The target is the acid stress protein IbaG from Chlamydiota.

Target sequence: MSIILEIKKTLKCALPDSEIYILDPRNDQTHLEAIVISPLFINLSLVKQHRIVMQPLNEHFKEGLHALALKTYTPDEWKKRQKDGD

Starting minibinder: MKVELLRDDNGKIDGVALIVRLNGHLFMFEFQDLTKDNPYKYSFFDIDGDYMPTDEEIKIAWKIAKEALQ

All structures and outcomes here are predictions from a structural model, plausible but untested by experiment.

## Mutant 1: position 28

The first swap is methionine 28 to glutamate, in the binder's third strand, where methionine rests against the target's helical Leu46, Val47 and His50. The calculation disfavors it. Glutamate only grazes Val47 and His50, probably because a charge suits this largely nonpolar patch poorly. The starting design remains the template, the running best on which each mutant is built.

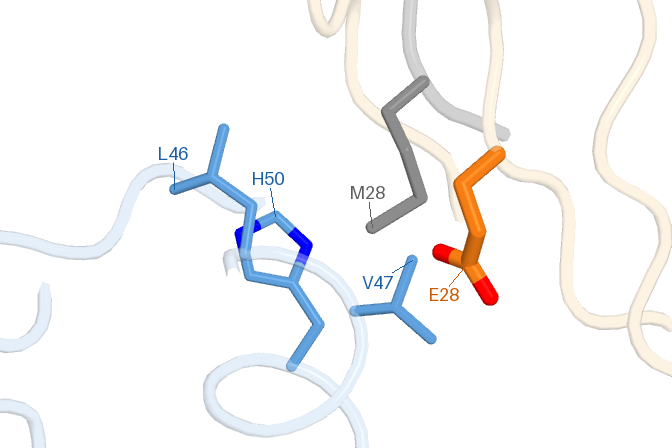
Methionine 28 (gray) to glutamate (orange), with target Leu46, Val47 and His50 (blue). In every panel, a dashed line is a polar contact in that particular model; the discussion ignores those that don't recur across predictions.

## Mutant 2: position 45

Phenylalanine 45 to glutamine changes a fourth-strand residue lying against target Leu46, His50 and Lys71. The predicted effect is positive, and this becomes the template. Glutamine still touches Leu46 and Lys71 and now hydrogen-bonds to His50. That bond may explain the gain, which comes despite binder Glu30 losing its salt bridge to target Arg51.

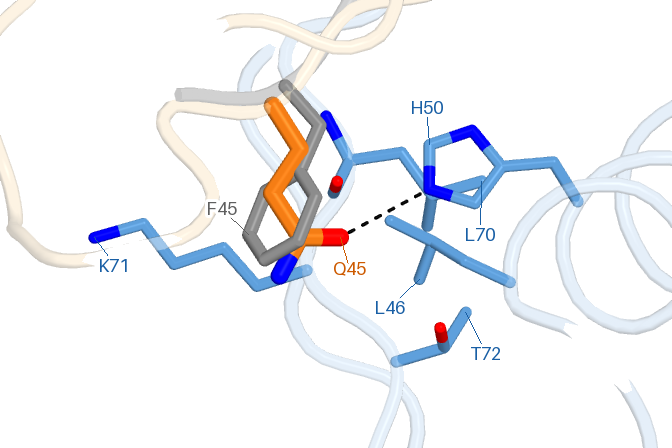
Phenylalanine 45 to glutamine, with target Leu46, His50, Leu70, Lys71 and Thr72.

## Mutant 3: position 42

Next is tyrosine 42 to glutamate, in the fourth strand. Tyrosine pairs its backbone with target His66 and Leu68 and touches Ala67. The swap is expected to hurt and is dropped. Glutamate keeps these contacts and adds a hydrogen bond to His66, but binder Ser43 loses target Leu68 and binder Ile47 loses target Leu46. The ring may help seat the strand.

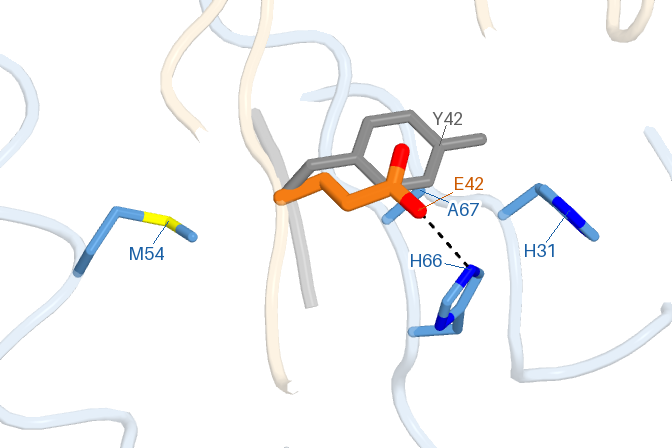
Tyrosine 42 to glutamate, with target His31, Met54, His66 and Ala67.

## Mutant 4: positions 43, 47 and 55

This mutant combines serine 43 to glutamine, isoleucine 47 to leucine and aspartate 55 to phenylalanine. The fourth-strand serine hydrogen-bonds to target His50 and touches Met54, Leu68 and Leu70. The loop isoleucine meets target Leu46, and the helical aspartate forms a salt bridge with target Arg26.

The combination is predicted to be very damaging and is discarded. The model cannot place the binder reliably, so the new contacts are unknown. Crowding at position 43 is plausible, but no swap can be singled out.

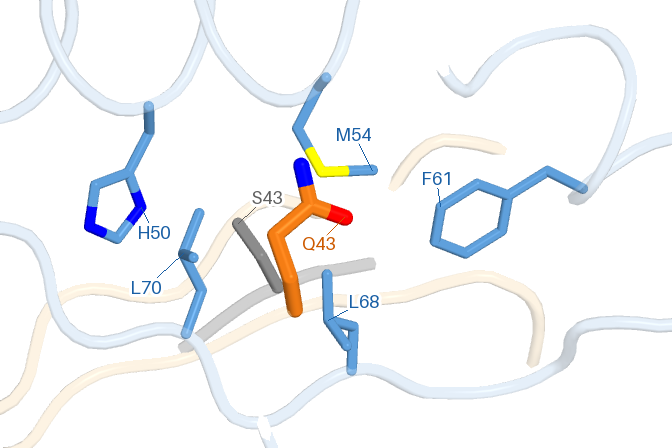
Serine 43 to glutamine, with target His50, Met54, Phe61, Leu68 and Leu70.

## Mutant 5: positions 4, 42 and 52

The swaps are glutamate 4 to phenylalanine, tyrosine 42 to serine and methionine 52 to tryptophan. Glu4, in the first strand, skims target Val47. Tyr42 pairs with target His66 and Leu68, and the loop residue Met52 touches target Glu33 and Ala69.

The result is expected to be a much weaker binder, so the template stands. Phe4 finds no lasting partner, while Trp52 additionally reaches target Lys71. Ser42 loses target His66 and Ala67, and binder Phe44 loses its backbone bond to target Leu68. Frayed strand pairing is a likely cause, though the swaps cannot be separated.

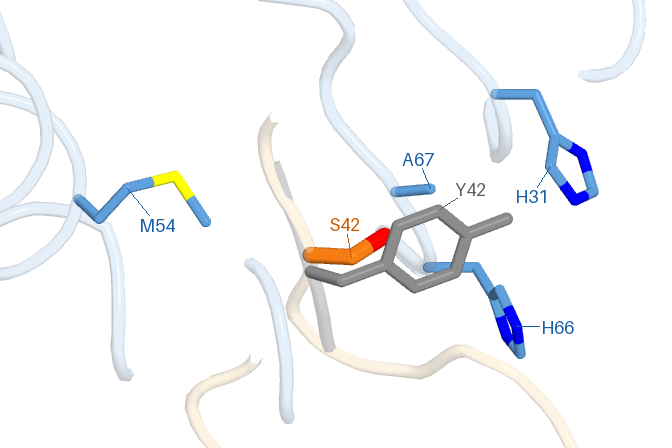
Tyrosine 42 to serine, with target His31, Met54, His66 and Ala67.

## Mutant 6: position 28

Methionine 28 to glutamine returns to the residue covering target Leu46, Val47 and His50. The predicted effect is negative, and methionine stays. Glutamine touches Leu46 and Val47 and hydrogen-bonds to their backbone, but loses His50. Together with the glutamate result, this suggests the patch prefers a nonpolar side chain even to an uncharged polar one.

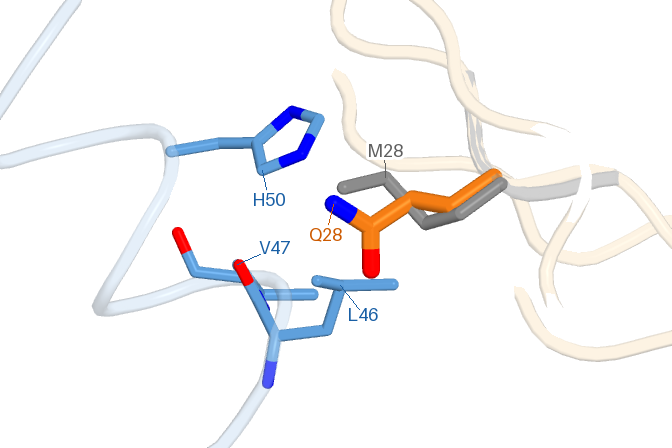
Methionine 28 to glutamine, with target Leu46, Val47 and His50.

## Mutant 7: positions 30 and 41

Glutamate 30 to proline is paired with lysine 41 to tyrosine. Glu30, in the third strand, touches target His50. Lys41, in the fourth, leans on target Phe61 and pairs its backbone with His66. This pair is disfavored by the calculation and is not kept.

The new side chains still meet His50 and Phe61, but binder positions 39, 41 and 42 lose their backbone bonds to target His66. Either proline, which lacks a backbone NH, or the bulky tyrosine could be distorting the sheet.

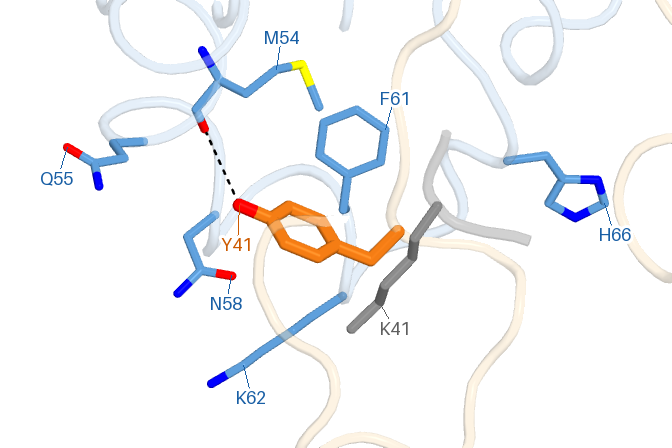
Lysine 41 to tyrosine, with target Met54, Gln55, Asn58, Phe61, Lys62 and His66.

## Mutant 8: positions 28, 43 and 66

Here the swaps are methionine 28 to leucine, serine 43 to alanine and lysine 66 to arginine. Met28 covers target Leu46, Val47 and His50, while Ser43 bonds to His50 and touches Met54, Leu68 and Leu70. The binder's helical Lys66 has no regular partner on the target.

The set is predicted to be advantageous and becomes the template. Leu28 covers the same patch, Ala43 sits against Met54 and Leu68, and Arg66 stays clear of the target. Binder Glu30 regains its salt bridge to target Arg51, while binder Asp55 loses its own to Arg26. A snugger nonpolar fit may be responsible, but no swap is tested alone.

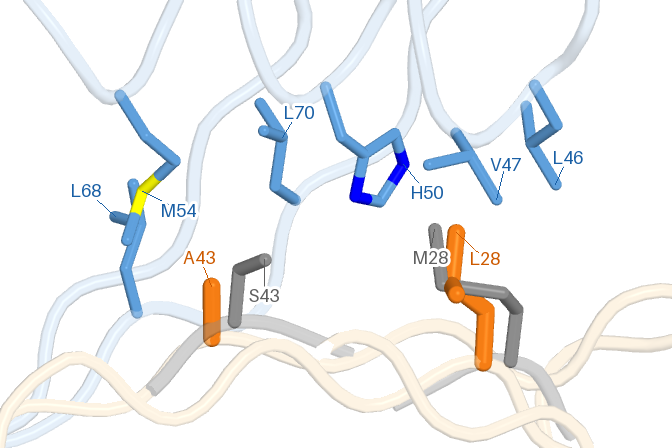
Methionine 28 to leucine and serine 43 to alanine, with target Leu46, Val47, His50, Met54, Leu68 and Leu70.

## Mutant 9: positions 7, 44 and 45

This mutant carries arginine 7 to lysine, phenylalanine 44 to lysine and glutamine 45 to arginine. First-strand Arg7 makes a backbone hydrogen bond with target Arg51. Phe44 pairs with target Leu68 and Leu70 and lies over Leu68 and Ala69. Gln45 bonds to target His50 and touches Leu46, Leu70 and Lys71.

The calculation strongly disfavors the trio, which is set aside. The backbone bonds at 7 and 44 survive, but the Lys44 side chain misses Leu68. Arg45 bonds to target Thr72 instead of His50 and leaves Leu46 and Leu70. Lost nonpolar contact and added positive charge near Lys71 may both contribute.

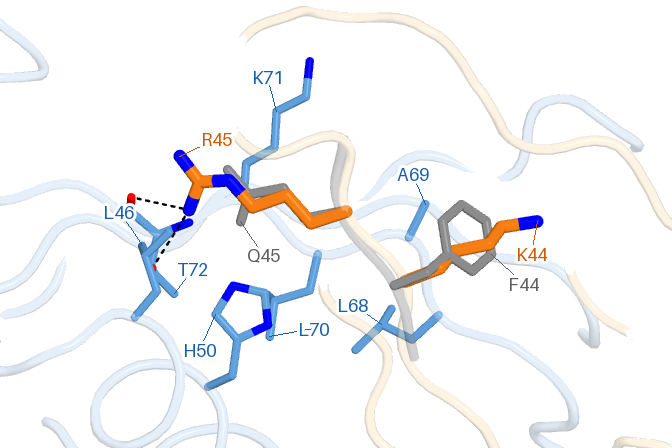
Glutamine 45 to arginine and phenylalanine 44 to lysine, with target Leu46, His50 and Leu68 through Thr72.

## Mutant 10: position 8

Aspartate 8 to asparagine alters a loop residue that only brushes target Arg51. The swap is predicted to be tolerated, without gain, and is not adopted. Asparagine is just as peripheral, so the charge here seems to matter little.

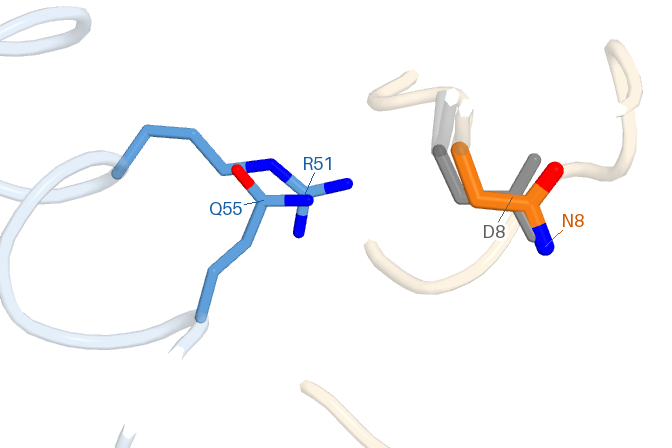
Aspartate 8 to asparagine, with target Arg51 and Gln55.

## Mutant 11: position 14

Aspartate 14 to glutamate lengthens a second-strand side chain that forms a salt bridge with target Arg51. The predicted effect is neutral, and aspartate stays. The bridge persists, although binder Arg7 loses its backbone bond to Arg51. The flexible arginine can probably accommodate either acid.

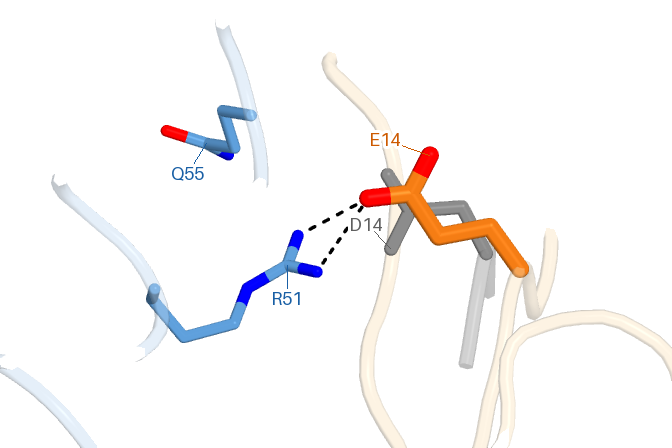
Aspartate 14 to glutamate, with target Arg51 and Gln55.

## Mutant 12: position 39

In proline 39 to alanine, the original loop residue hydrogen-bonds through its backbone to target His66. Little change is expected, and the template is retained. Alanine makes no consistent contact, and binder Lys41 also loses its pairing with His66. Binder Tyr40 gains a backbone bond to that histidine, which may compensate.

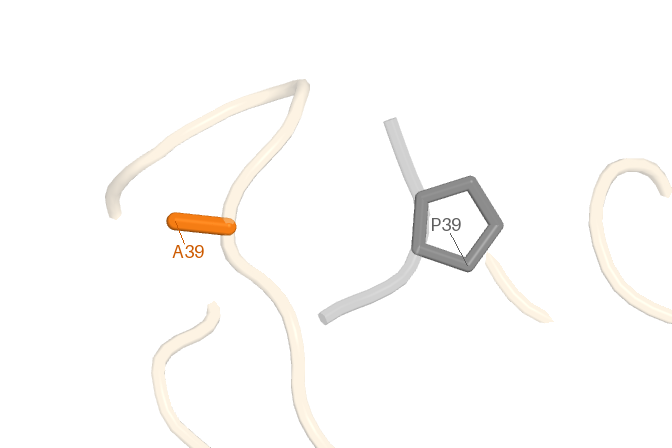
Proline 39 to alanine, with the old binder overlaid on the new pose and no target residue near enough to draw.

## Mutant 13: position 32

Glutamine 32 to valine affects a third-strand residue resting on target Met54 and Phe61. This is expected to help and is carried into the template. Valine keeps both partners, while backbone bonding to target His66 shifts from binder Pro39 and Lys41 to Tyr40. Being nonpolar and well suited to strands, valine probably fits this greasy spot better than an amide.

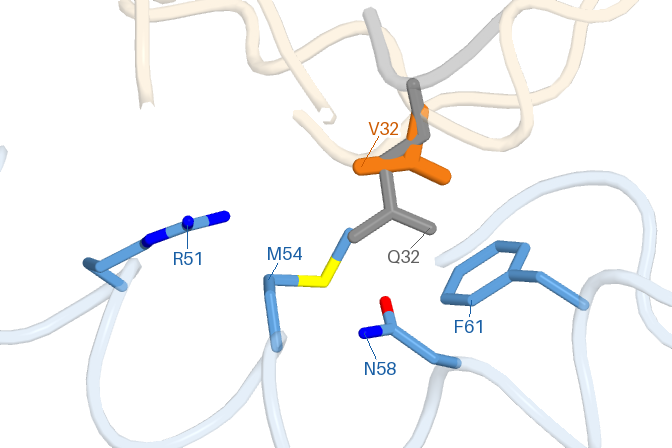
Glutamine 32 to valine, with target Arg51, Met54, Asn58 and Phe61.

## Mutant 14: position 44

Phenylalanine 44 to methionine replaces the ring over target Leu68 and Ala69. The mutant is expected to be a weaker binder, so phenylalanine remains. Backbone pairing holds, but methionine, like lysine earlier, touches only Ala69, and binder Val32 loses target Met54. A rigid ring may steady the paired strands better than a flexible chain.

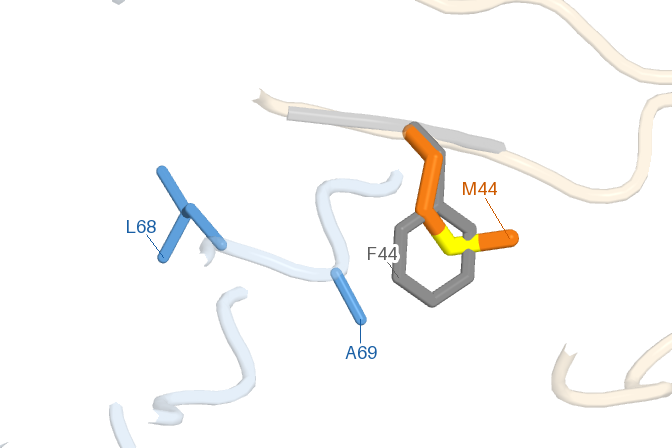
Phenylalanine 44 to methionine, with target Leu68 and Ala69.

## Mutant 15: position 30

Glutamate 30 to glutamine neutralizes a residue that forms a salt bridge with target Arg51 and touches Met54. The calculation has no clear preference, and glutamate is kept. Glutamine bonds to the backbone of target Val47 and lies against His50 and Met54, apparently making up for the bridge.

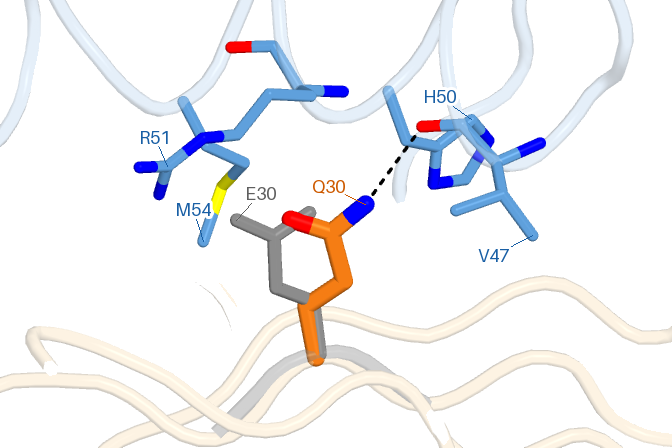
Glutamate 30 to glutamine, with target Val47, His50, Arg51 and Met54.

## Mutant 16: position 47

Isoleucine 47 to phenylalanine enlarges the loop residue beside target Leu46. It is predicted to be damaging and is left out. Phenylalanine still meets Leu46, while binder Glu30 turns from target Arg51 to His50. These contacts do not clearly explain the loss.

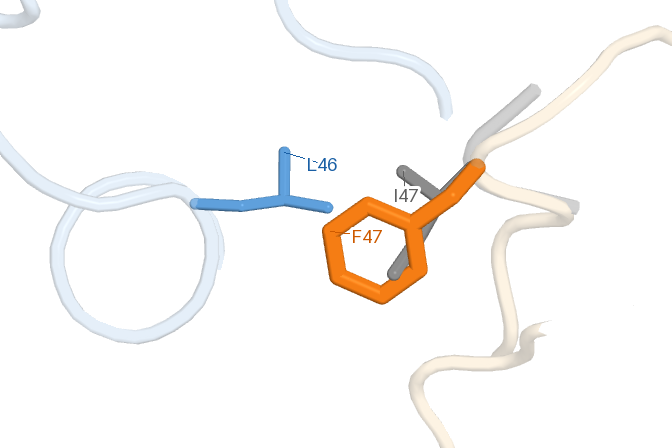
Isoleucine 47 to phenylalanine, with target Leu46.

## Mutant 17: positions 33 and 59

Aspartate 33 to asparagine comes with lysine 59 to arginine. The loop aspartate touches target Lys62, while the helical lysine has no stable target contact. The pair is favored by the calculation and becomes the template.

Asn33 still touches Lys62, and Arg59 remains unengaged. Binder Glu30 gains a hydrogen bond to target His50 and binder Gln45 reaches target Leu70, while binder Arg7 and Asp14 release target Arg51. The first two changes also appear in the disfavored previous mutant, so the reason for the gain is unclear.

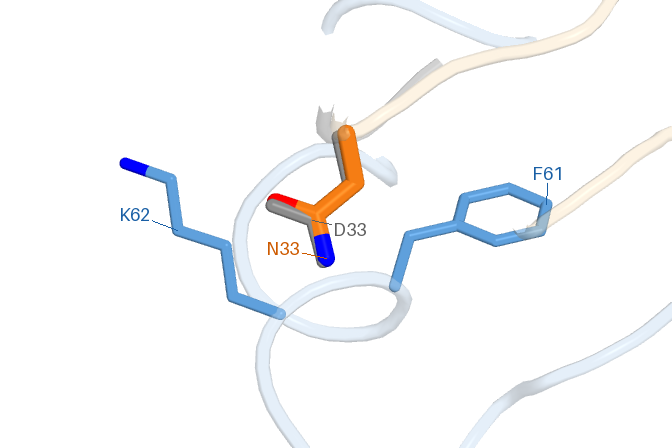
Aspartate 33 to asparagine, with target Phe61 and Lys62.

## The resulting design

The best design overall is mutant 17: MKVELLRDDNGKIDGVALIVRLNGHLFLFEFVNLTKDNPYKYAFQDIDGDYMPTDEEIRIAWKIAREALQ

It carries Leu28, Val32, Asn33, Ala43, Gln45, Arg59 and Arg66. The calculation favors it by a wide margin over the start and models its interface confidently.

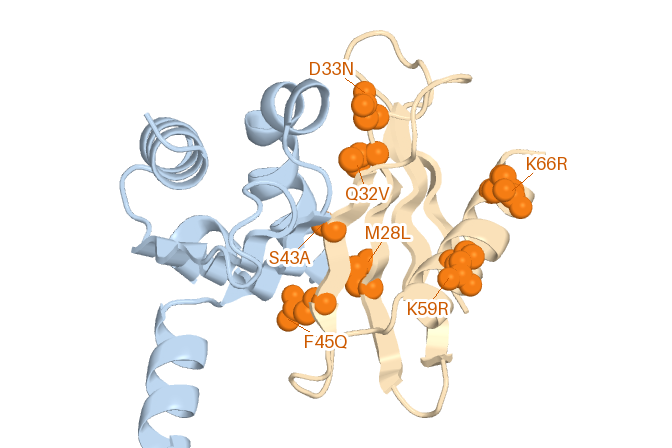
The final complex, with the target pale blue, the binder pale orange and side chains changed from the start as orange spheres.

## What IbaG wants from a binder

The predictions favor a binder strand, here residues 42 to 44, that pairs its backbone with target His66, Leu68 and Leu70, with aromatic side chains at binder positions 42 and 44. They favor nonpolar residues at 28, against target Leu46, Val47 and His50, and at 32, against target Met54 and Phe61. A small residue appears to suit 43, although that evidence comes from combined swaps.

At binder position 45, glutamine is preferred, offering target His50 a hydrogen bond. Position 30 accepts glutamate or glutamine, and individual salt bridges to target Arg51 appear dispensable. Binder Ile47 against target Leu46, and binder Asp50 bridging target Lys71 and Arg81, persist throughout the improvements, though Asp50 is never varied.

The predictions argue against polar side chains at 28, loss of the rings at 42 or 44, and phenylalanine at 47. Combinations that loosen the strand pairing or put positive charges at 44 and 45 are also disfavored.